User: How does this starting design, a 92-residue minibinder, sit on its target, a GyrI-like small molecule binding domain-containing protein from Streptosporangiales?

Starting design: GMTDKEIFEALIKELKSAIENGTESETPLFVRLLMIGQALDREPEELKDLYPEYKEAAALFVEKSGDKEAAAKIRKMEPMSDILDALVDALV

Target: MKQIHRDLYVATTTPRLIDVPDLPCLMLDGSGAPSGEPYLDAVAALYGVAYAVRAELKPVMTYSVAPLEGLWDGDPDDLSSMRWTALIPQPARVDAALVERAVETVRRKRPGTRLDGLRLGTMSEGRSAQILHKGPFAEEPATVKTLMEFITGQGLSLAGRHHEIYLSDFRRAAPEKLRTIIRYPVR

Predicted complex (target, then binder):
Amino acid sequence: MKQIHRDLYVATTTPRLIDVPDLPCLMLDGSGAPSGEPYLDAVAALYGVAYAVRAELKPVMTYSVAPLEGLWDGDPDDLSSMRWTALIPQPARVDAALVERAVETVRRKRPGTRLDGLRLGTMSEGRSAQILHKGPFAEEPATVKTLMEFITGQGLSLAGRHHEIYLSDFRRAAPEKLRTIIRYPVR
Amino acid sequence: GMTDKEIFEALIKELKSAIENGTESETPLFVRLLMIGQALDREPEELKDLYPEYKEAAALFVEKSGDKEAAAKIRKMEPMSDILDALVDALV
């Protein structure tokens, strides 16, 4: 199975620096708690469009749809105040016309899908620091602290948003088995 | 604790039951189905024994959505990428 930019998804509990290329991404913005309906609806829309894009590209390339990612702003102690961009990176050949056709396919087959604002955009992070978080989302502050100490120890500072890459969906059965990459652009 | 295979097996069984019983709306079920399939596809050597049960859940979902022909095709497929393509083709 071909996974585009495999190196971006290899992380351990030891923080490290990476260079993130500019990535075309399906993107959808929103606000509210990650457990809320607006977020779930956005995720469903992104997956629907991502797989419709993959289906159209199948004659010319084979690839795995990338993991879901999120860019987060707001107070983690007030989840209803969170602002987010949900996103799925795309192969370089994906262009706006292809995404527009995929959106229309999803709209036709599933008319209730929350597609307003879904777009192809560019994520530009460049030099970044990242770490693998193993376990429940509630335990992320300790992992973030480790990453911040690493960034500071490298003589670097934050240059972008809190970024999460969701590698697993064990949340219902074993939250301690969740795997999430936490990343920050740095300078 | 549970192995990754045991966890995914439990997730697939729970999802299949939710599809059979019709107790959840289609959007959450679709998201769960795609996320589980994507995860299985990333770890094929360890999780490929679960493909038959996942495939049946995907086929059942598509069948309940009204496309018996696509469900029959999914039941005959083996690679996870083909199953995911067919699931999406049937629904999006």

Advisor: All structures and outcomes here are computed, not measured. The binder's second helix lays Val31, Leu34, Met35 and Gln38 along a target helix bearing Val43, Ala44, Tyr47 and Tyr51. Its fifth helix brings Leu84 and Val88 against target Tyr51 and pairs Asp85 with target Arg54 and Lys58. Its first helix reaches target Phe170, Arg172 and Lys177.

User: What happens with methionine in place of the binder's Gln38 and tryptophan in place of Ser81?

Advisor: The pair is predicted to be tolerated, with no gain, so the start remains the running best. Met38 gives up glutamine's hydrogen bonds to target Tyr47 and the Val65 and Ala66 backbone, resting instead against Tyr47, Tyr51 and Val65. In the fifth helix, Trp81 covers target Met1, Arg54, Lys58 and Thr62, where serine made little contact. Added packing may offset the lost bonds.

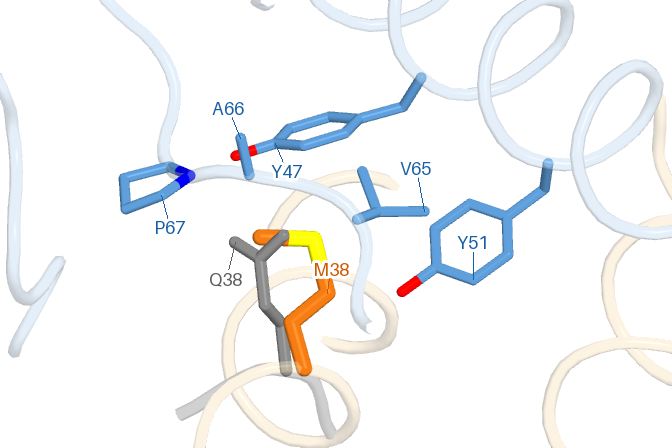
Methionine in place of Gln38 near target Tyr47, Tyr51 and Val65, with the old side chain gray, the new one orange and target residues blue. These views use one predicted model apiece and draw its polar contacts as dashes; a bond that most other predictions lack is treated as absent in the text.

User: And tyrosine in place of Leu91?

Advisor: This design is predicted to bind far better and becomes the running best. Leucine, late in the fifth helix, only grazes target Lys109 and Arg110. Tyrosine lies against Arg110 and gains a hydrogen bond with it, so a broad, partly polar ring probably suits this charged loop better.

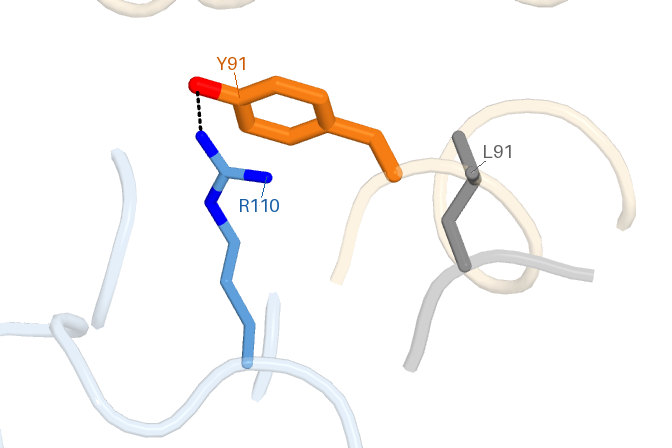
Tyrosine in place of Leu91, beside target Arg110.

User: What about histidine in place of Val31?

Advisor: It comes out far behind in the prediction. Valine touches target Val43 and Ala44, while histidine keeps only Val43, and the bonds from binder Glu26 and Tyr91 to target Arg110 disappear. A polar ring seems a poor match for this small nonpolar patch.

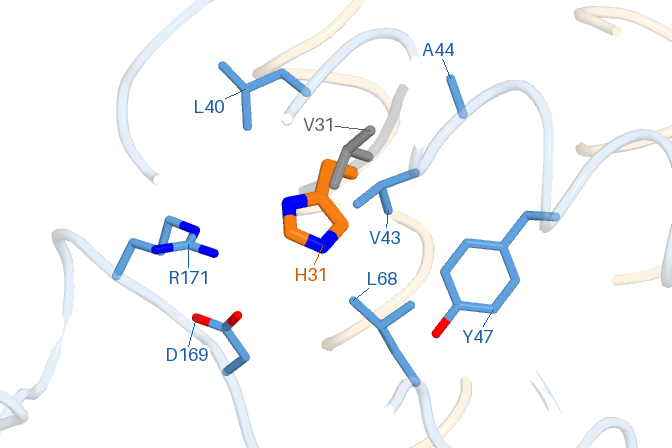
Histidine in place of Val31, near target Val43 and Ala44.

User: How does methionine in place of Leu34 fare?

Advisor: Predicted affinity is much higher, making this the running best. Either side chain reaches from the second helix to target Tyr47 and Tyr51. Binder Phe30 now meets Tyr47 too, although salt bridges to target Lys58 and Lys177 are lost. Flexible methionine may fit the rings better, but the contacts do not explain so large a gain.

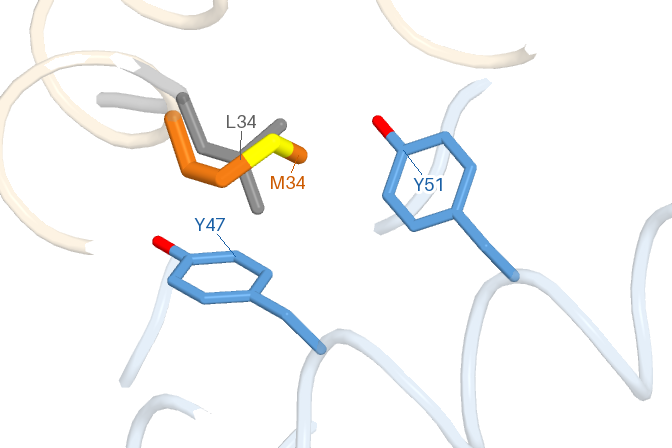
Methionine in place of Leu34, with target Tyr47 and Tyr51.

User: What does leucine in place of Val88 do?

Advisor: The change is predicted to be very damaging. Valine in the fifth helix rests on target Tyr51, and leucine extends to Gly48 as well. Reaching a glycine means approaching the target helix's backbone, so the extra contact may reflect crowding.

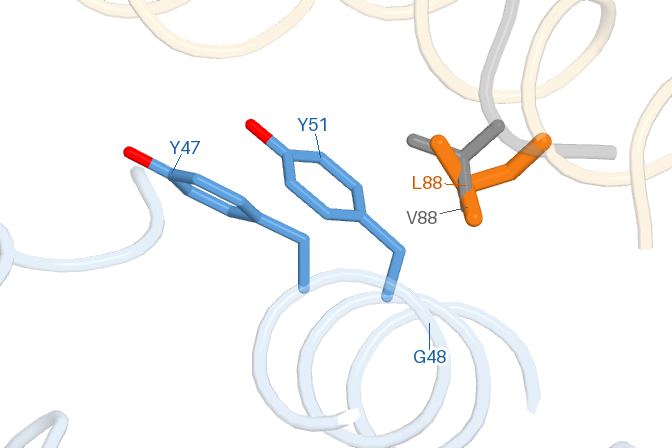
Leucine in place of Val88, near target Gly48 and Tyr51.

User: And methionine in place of Val31?

Advisor: This design is predicted to bind much worse than the running best. The side chain keeps target Val43 but trades Ala44 for Leu40, which loses its contact with binder Pro28. Since methionine is nonpolar, size or shape may be the problem it shares with histidine.

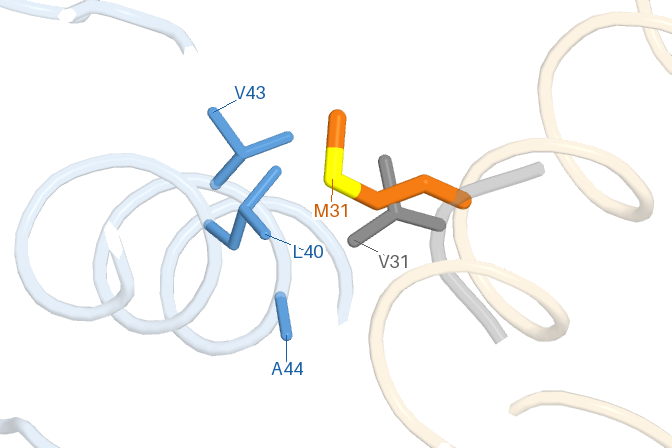
Methionine in place of Val31, with target Leu40, Val43 and Ala44.

User: What of phenylalanine in place of Arg42, together with aspartate in place of Tyr91?

Advisor: They come out about level in the prediction and are not kept. At the end of the second helix, Phe42 exchanges arginine's hydrogen bond to the target's Leu167 backbone for contact with Tyr9, Ala66 and Pro67. Binder Asp91 leaves target Arg110 for a salt bridge with Lys109. The whole binder shifts, gaining contact with target Phe170 and losing some with Tyr47, so neither change can be judged alone.

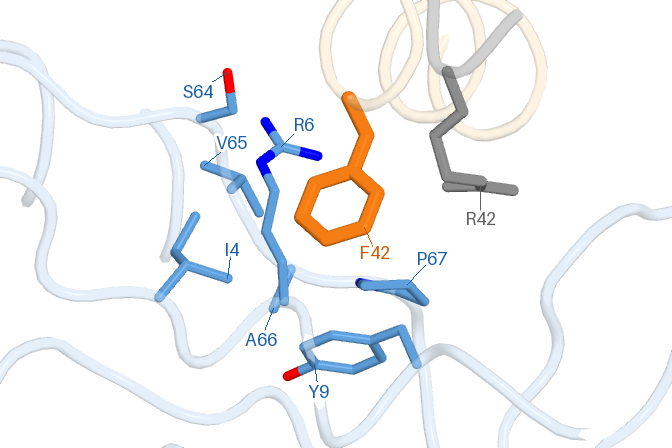
Phenylalanine in place of Arg42, near target Tyr9, Ala66 and Pro67.

User: How about leucine in place of Asp82 and valine in place of Asp89?

Advisor: Predicted affinity is lower. In the fifth helix, Asp82 has no stable partner, and leucine only brushes target Lys58. Binder Asp89 forms a salt bridge with target Lys109 that valine cannot make. That loss is a plausible cause, though the changes are not separated.

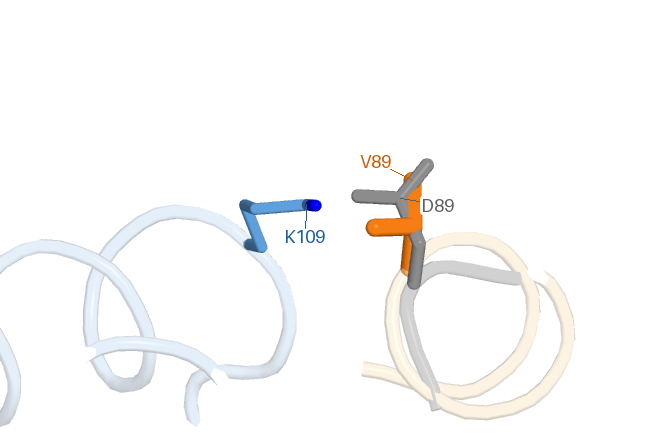
Valine in place of Asp89, beside target Lys109.

User: What happens with methionine in place of Val88?

Advisor: It is predicted to be harmful, though less so than leucine. Methionine retains valine's contact with target Tyr51 and adds Tyr47 and Gly48. Both replacements suggest limited room, with methionine perhaps bending more easily to accommodate it.

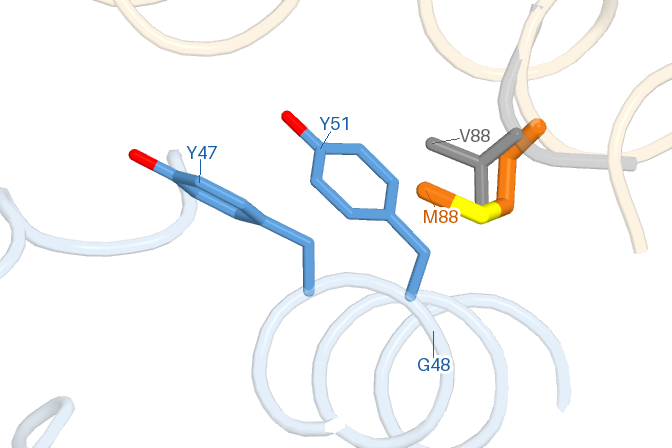
Methionine in place of Val88, with target Tyr47, Gly48 and Tyr51.

User: And alanine in place of Glu26?

Advisor: The change is predicted to be harmless, and the running best stands. Alanine removes the salt bridge from the start of the second helix to target Arg110 and makes no lasting contact itself. That bridge may contribute little, as is common where water competes for the charges.

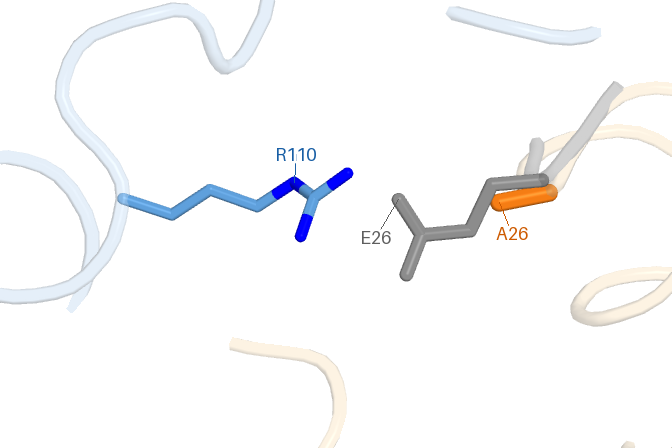
Alanine in place of Glu26, near target Arg110.

User: What about aspartate in place of Ile7 with phenylalanine in place of Met34?

Advisor: The prediction puts this design far behind. In the first helix, Ile7 touches target Ala174 and Lys177; aspartate loses Ala174 but forms a salt bridge with Lys177. Phe34 still meets target Tyr47 and Tyr51, but binder Phe30 loses Tyr47. A rigid ring may disturb that cluster, though either change could be responsible.

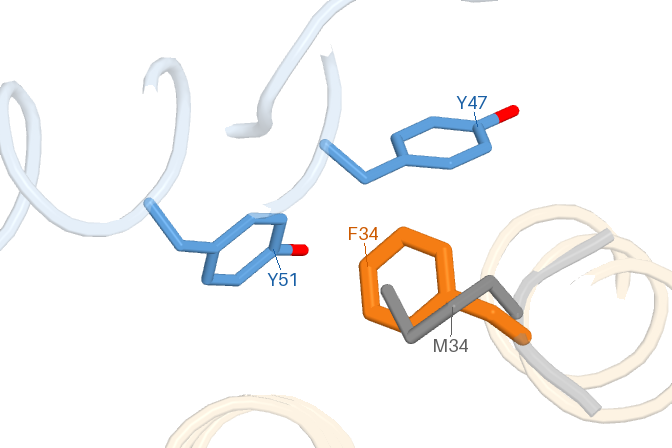
Phenylalanine in place of Met34, beside target Tyr47 and Tyr51.

User: How does lysine in place of Ser81 do?

Advisor: Predicted affinity is about the same, so serine stays. Serine hardly reaches target Arg54, whereas lysine stretches to Ser64 and hydrogen-bonds with it. The cost of holding a long, flexible side chain still may cancel that bond's benefit.

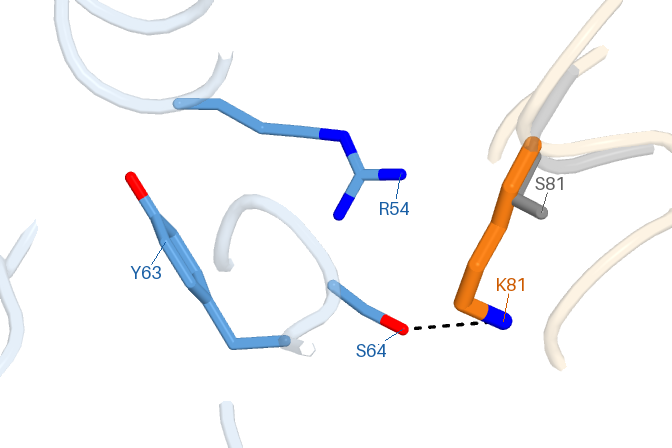
Lysine in place of Ser81, near target Arg54 and Ser64.

User: And methionine in place of Asp85, plus histidine in place of Tyr91?

Advisor: Together they are predicted to be damaging. Met85 touches target Tyr51 and Ala55 but gives up aspartate's salt bridges to Arg54 and Lys58. His91 keeps a backbone hydrogen bond with target Arg110 without lying against it as tyrosine does. Either loss could matter.

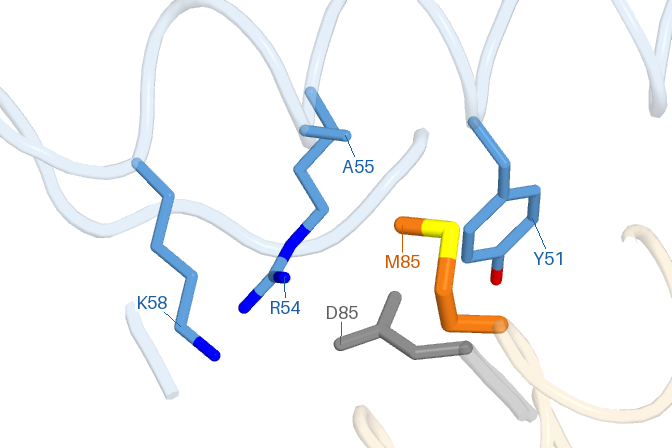
Methionine in place of Asp85, with target Tyr51, Arg54, Ala55 and Lys58.

User: What does arginine in place of Met34 do?

Advisor: This design is predicted to bind far worse. Methionine nestles against target Tyr47 and Tyr51, but with arginine the binder cannot be placed reliably, so its contacts are unknown. Burying a charge among those rings is probably costly.

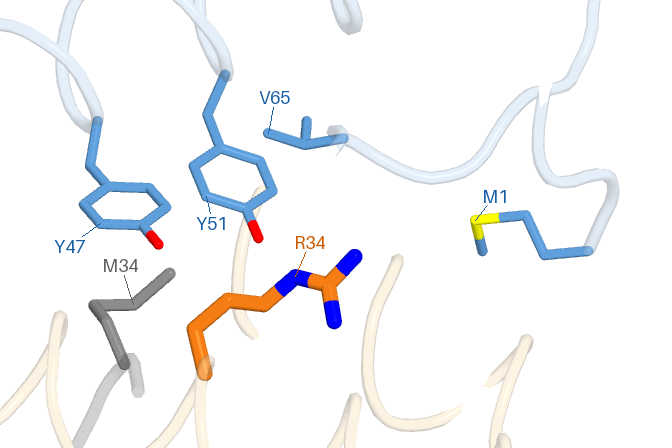
Arginine in place of Met34, near target Tyr47 and Tyr51.

User: What about histidine in place of Val31, now that the binder carries Met34?

Advisor: Again, predicted affinity is much lower. Histidine touches target Leu40 and Val43 but loses valine's contact with Ala44, and binder Val92 parts from target Val106. Ala44 is lost with histidine and methionine alike, suggesting that larger side chains cannot settle there.

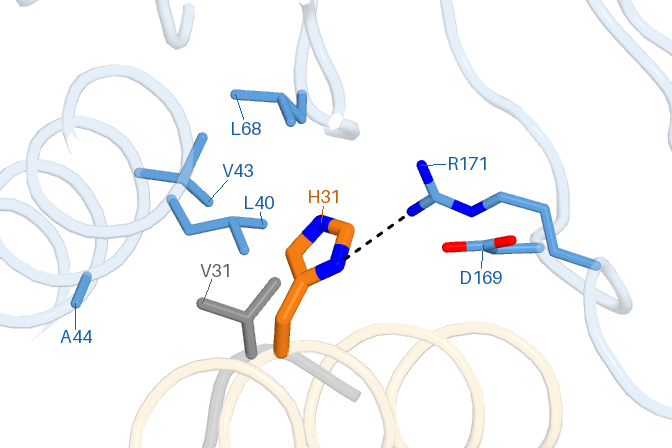
Histidine in place of Val31, with target Leu40, Val43 and Ala44.

User: How about tryptophan in place of Gln38 and isoleucine in place of Val92?

Advisor: The combination is predicted to be tolerated, leaving the running best unchanged. Trp38 keeps the hydrogen bond to the target's Val65 backbone and swaps Tyr47 for Ala66 and Pro67. At the binder's tip, Ile92 retains target Val106 and Lys109 and adds a backbone-to-backbone hydrogen bond with Arg110. Binder Arg42 loses its bond to target Leu167, so gains and losses may balance.

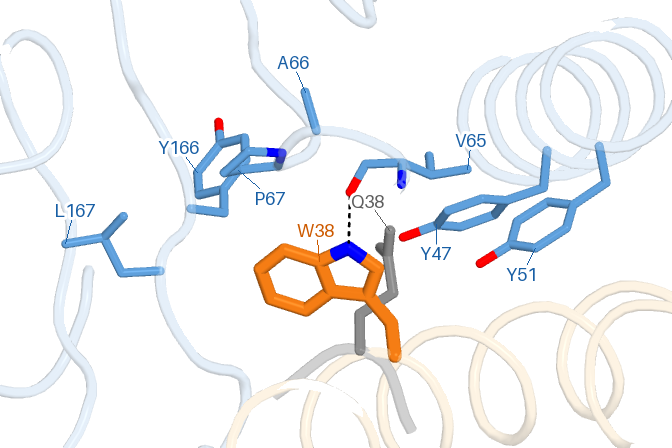
Tryptophan in place of Gln38, near target Tyr47, Val65, Ala66 and Pro67.

User: And arginine in place of Phe30 with threonine in place of Val31?

Advisor: This design comes out behind in the prediction. Phe30 leans on target Ala44 and Tyr47, whereas arginine sits near the like-charged Arg110. Thr31 only skims target Val43 and Ala44, which valine contacts firmly. Repulsion and lost nonpolar contact may both contribute.

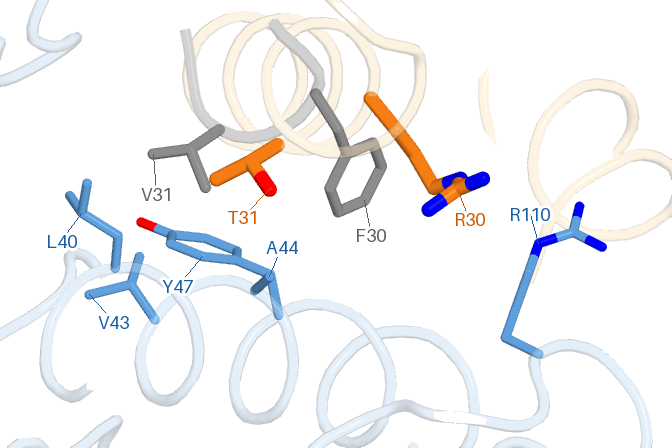
Arginine in place of Phe30 and threonine in place of Val31, near target Val43, Ala44, Tyr47 and Arg110.

User: What happens with alanine in place of Pro28 and asparagine in place of Glu43?

Advisor: The pair is predicted to be advantageous and joins the running best. Early in the second helix, Ala28 touches target Leu40 just as proline does. Binder position 43 lies in a loop and has no consistent target contact before or after. The contacts do not explain the gain, and neither change can take sole credit.

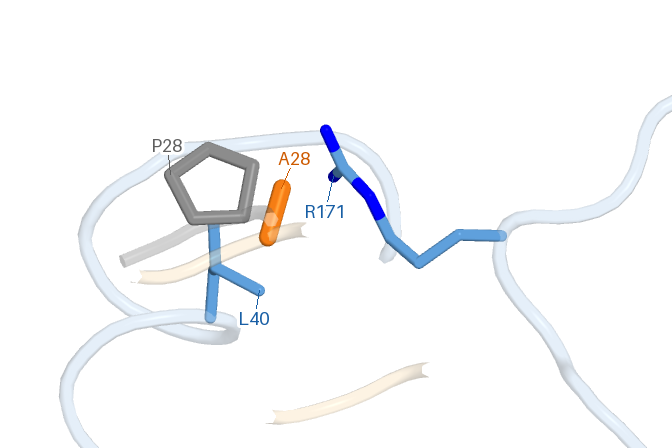
Alanine in place of Pro28, with target Leu40 and Arg171.

User: Which design is best overall?

Advisor: That last one, which is predicted to bind far better than the start, with a confidently modelled interface. It carries Ala28, Met34, Asn43 and Tyr91.

Final design: GMTDKEIFEALIKELKSAIENGTESETALFVRLMMIGQALDRNPEELKDLYPEYKEAAALFVEKSGDKEAAAKIRKMEPMSDILDALVDAYV

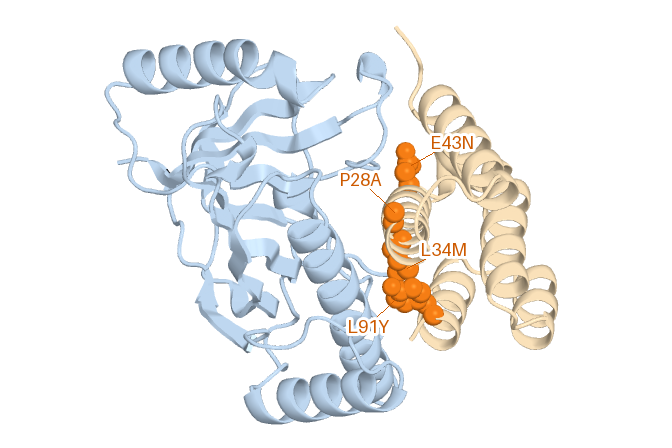
The final complex, with the target pale blue, the binder pale orange and side chains that differ from the start as orange spheres.

User: What does this target want from a binder?

Advisor: The predictions favor closely fitted nonpolar side chains along the target helix from Leu40 to Tyr51. That means flexible methionine at binder position 34 against target Tyr47 and Tyr51, with Phe30 alongside, and compact valines at 31 and 88. They disfavor larger residues at either valine position, even when contacts are added, and arginine at 34.

Around that core, they favor tyrosine over leucine at binder position 91, against target Arg110, although aspartate is tolerated alongside Phe42 in a shifted pose. Paired changes suggest, less firmly, keeping binder Asp85 and Asp89 opposite target Arg54, Lys58 and Lys109, and avoiding a positive charge at 30 or a rigid ring at 34. Binder positions 26, 38, 81 and 92 appear more forgiving. Overall, the predictions favor side chains that fit the available space over those that simply touch more of the target.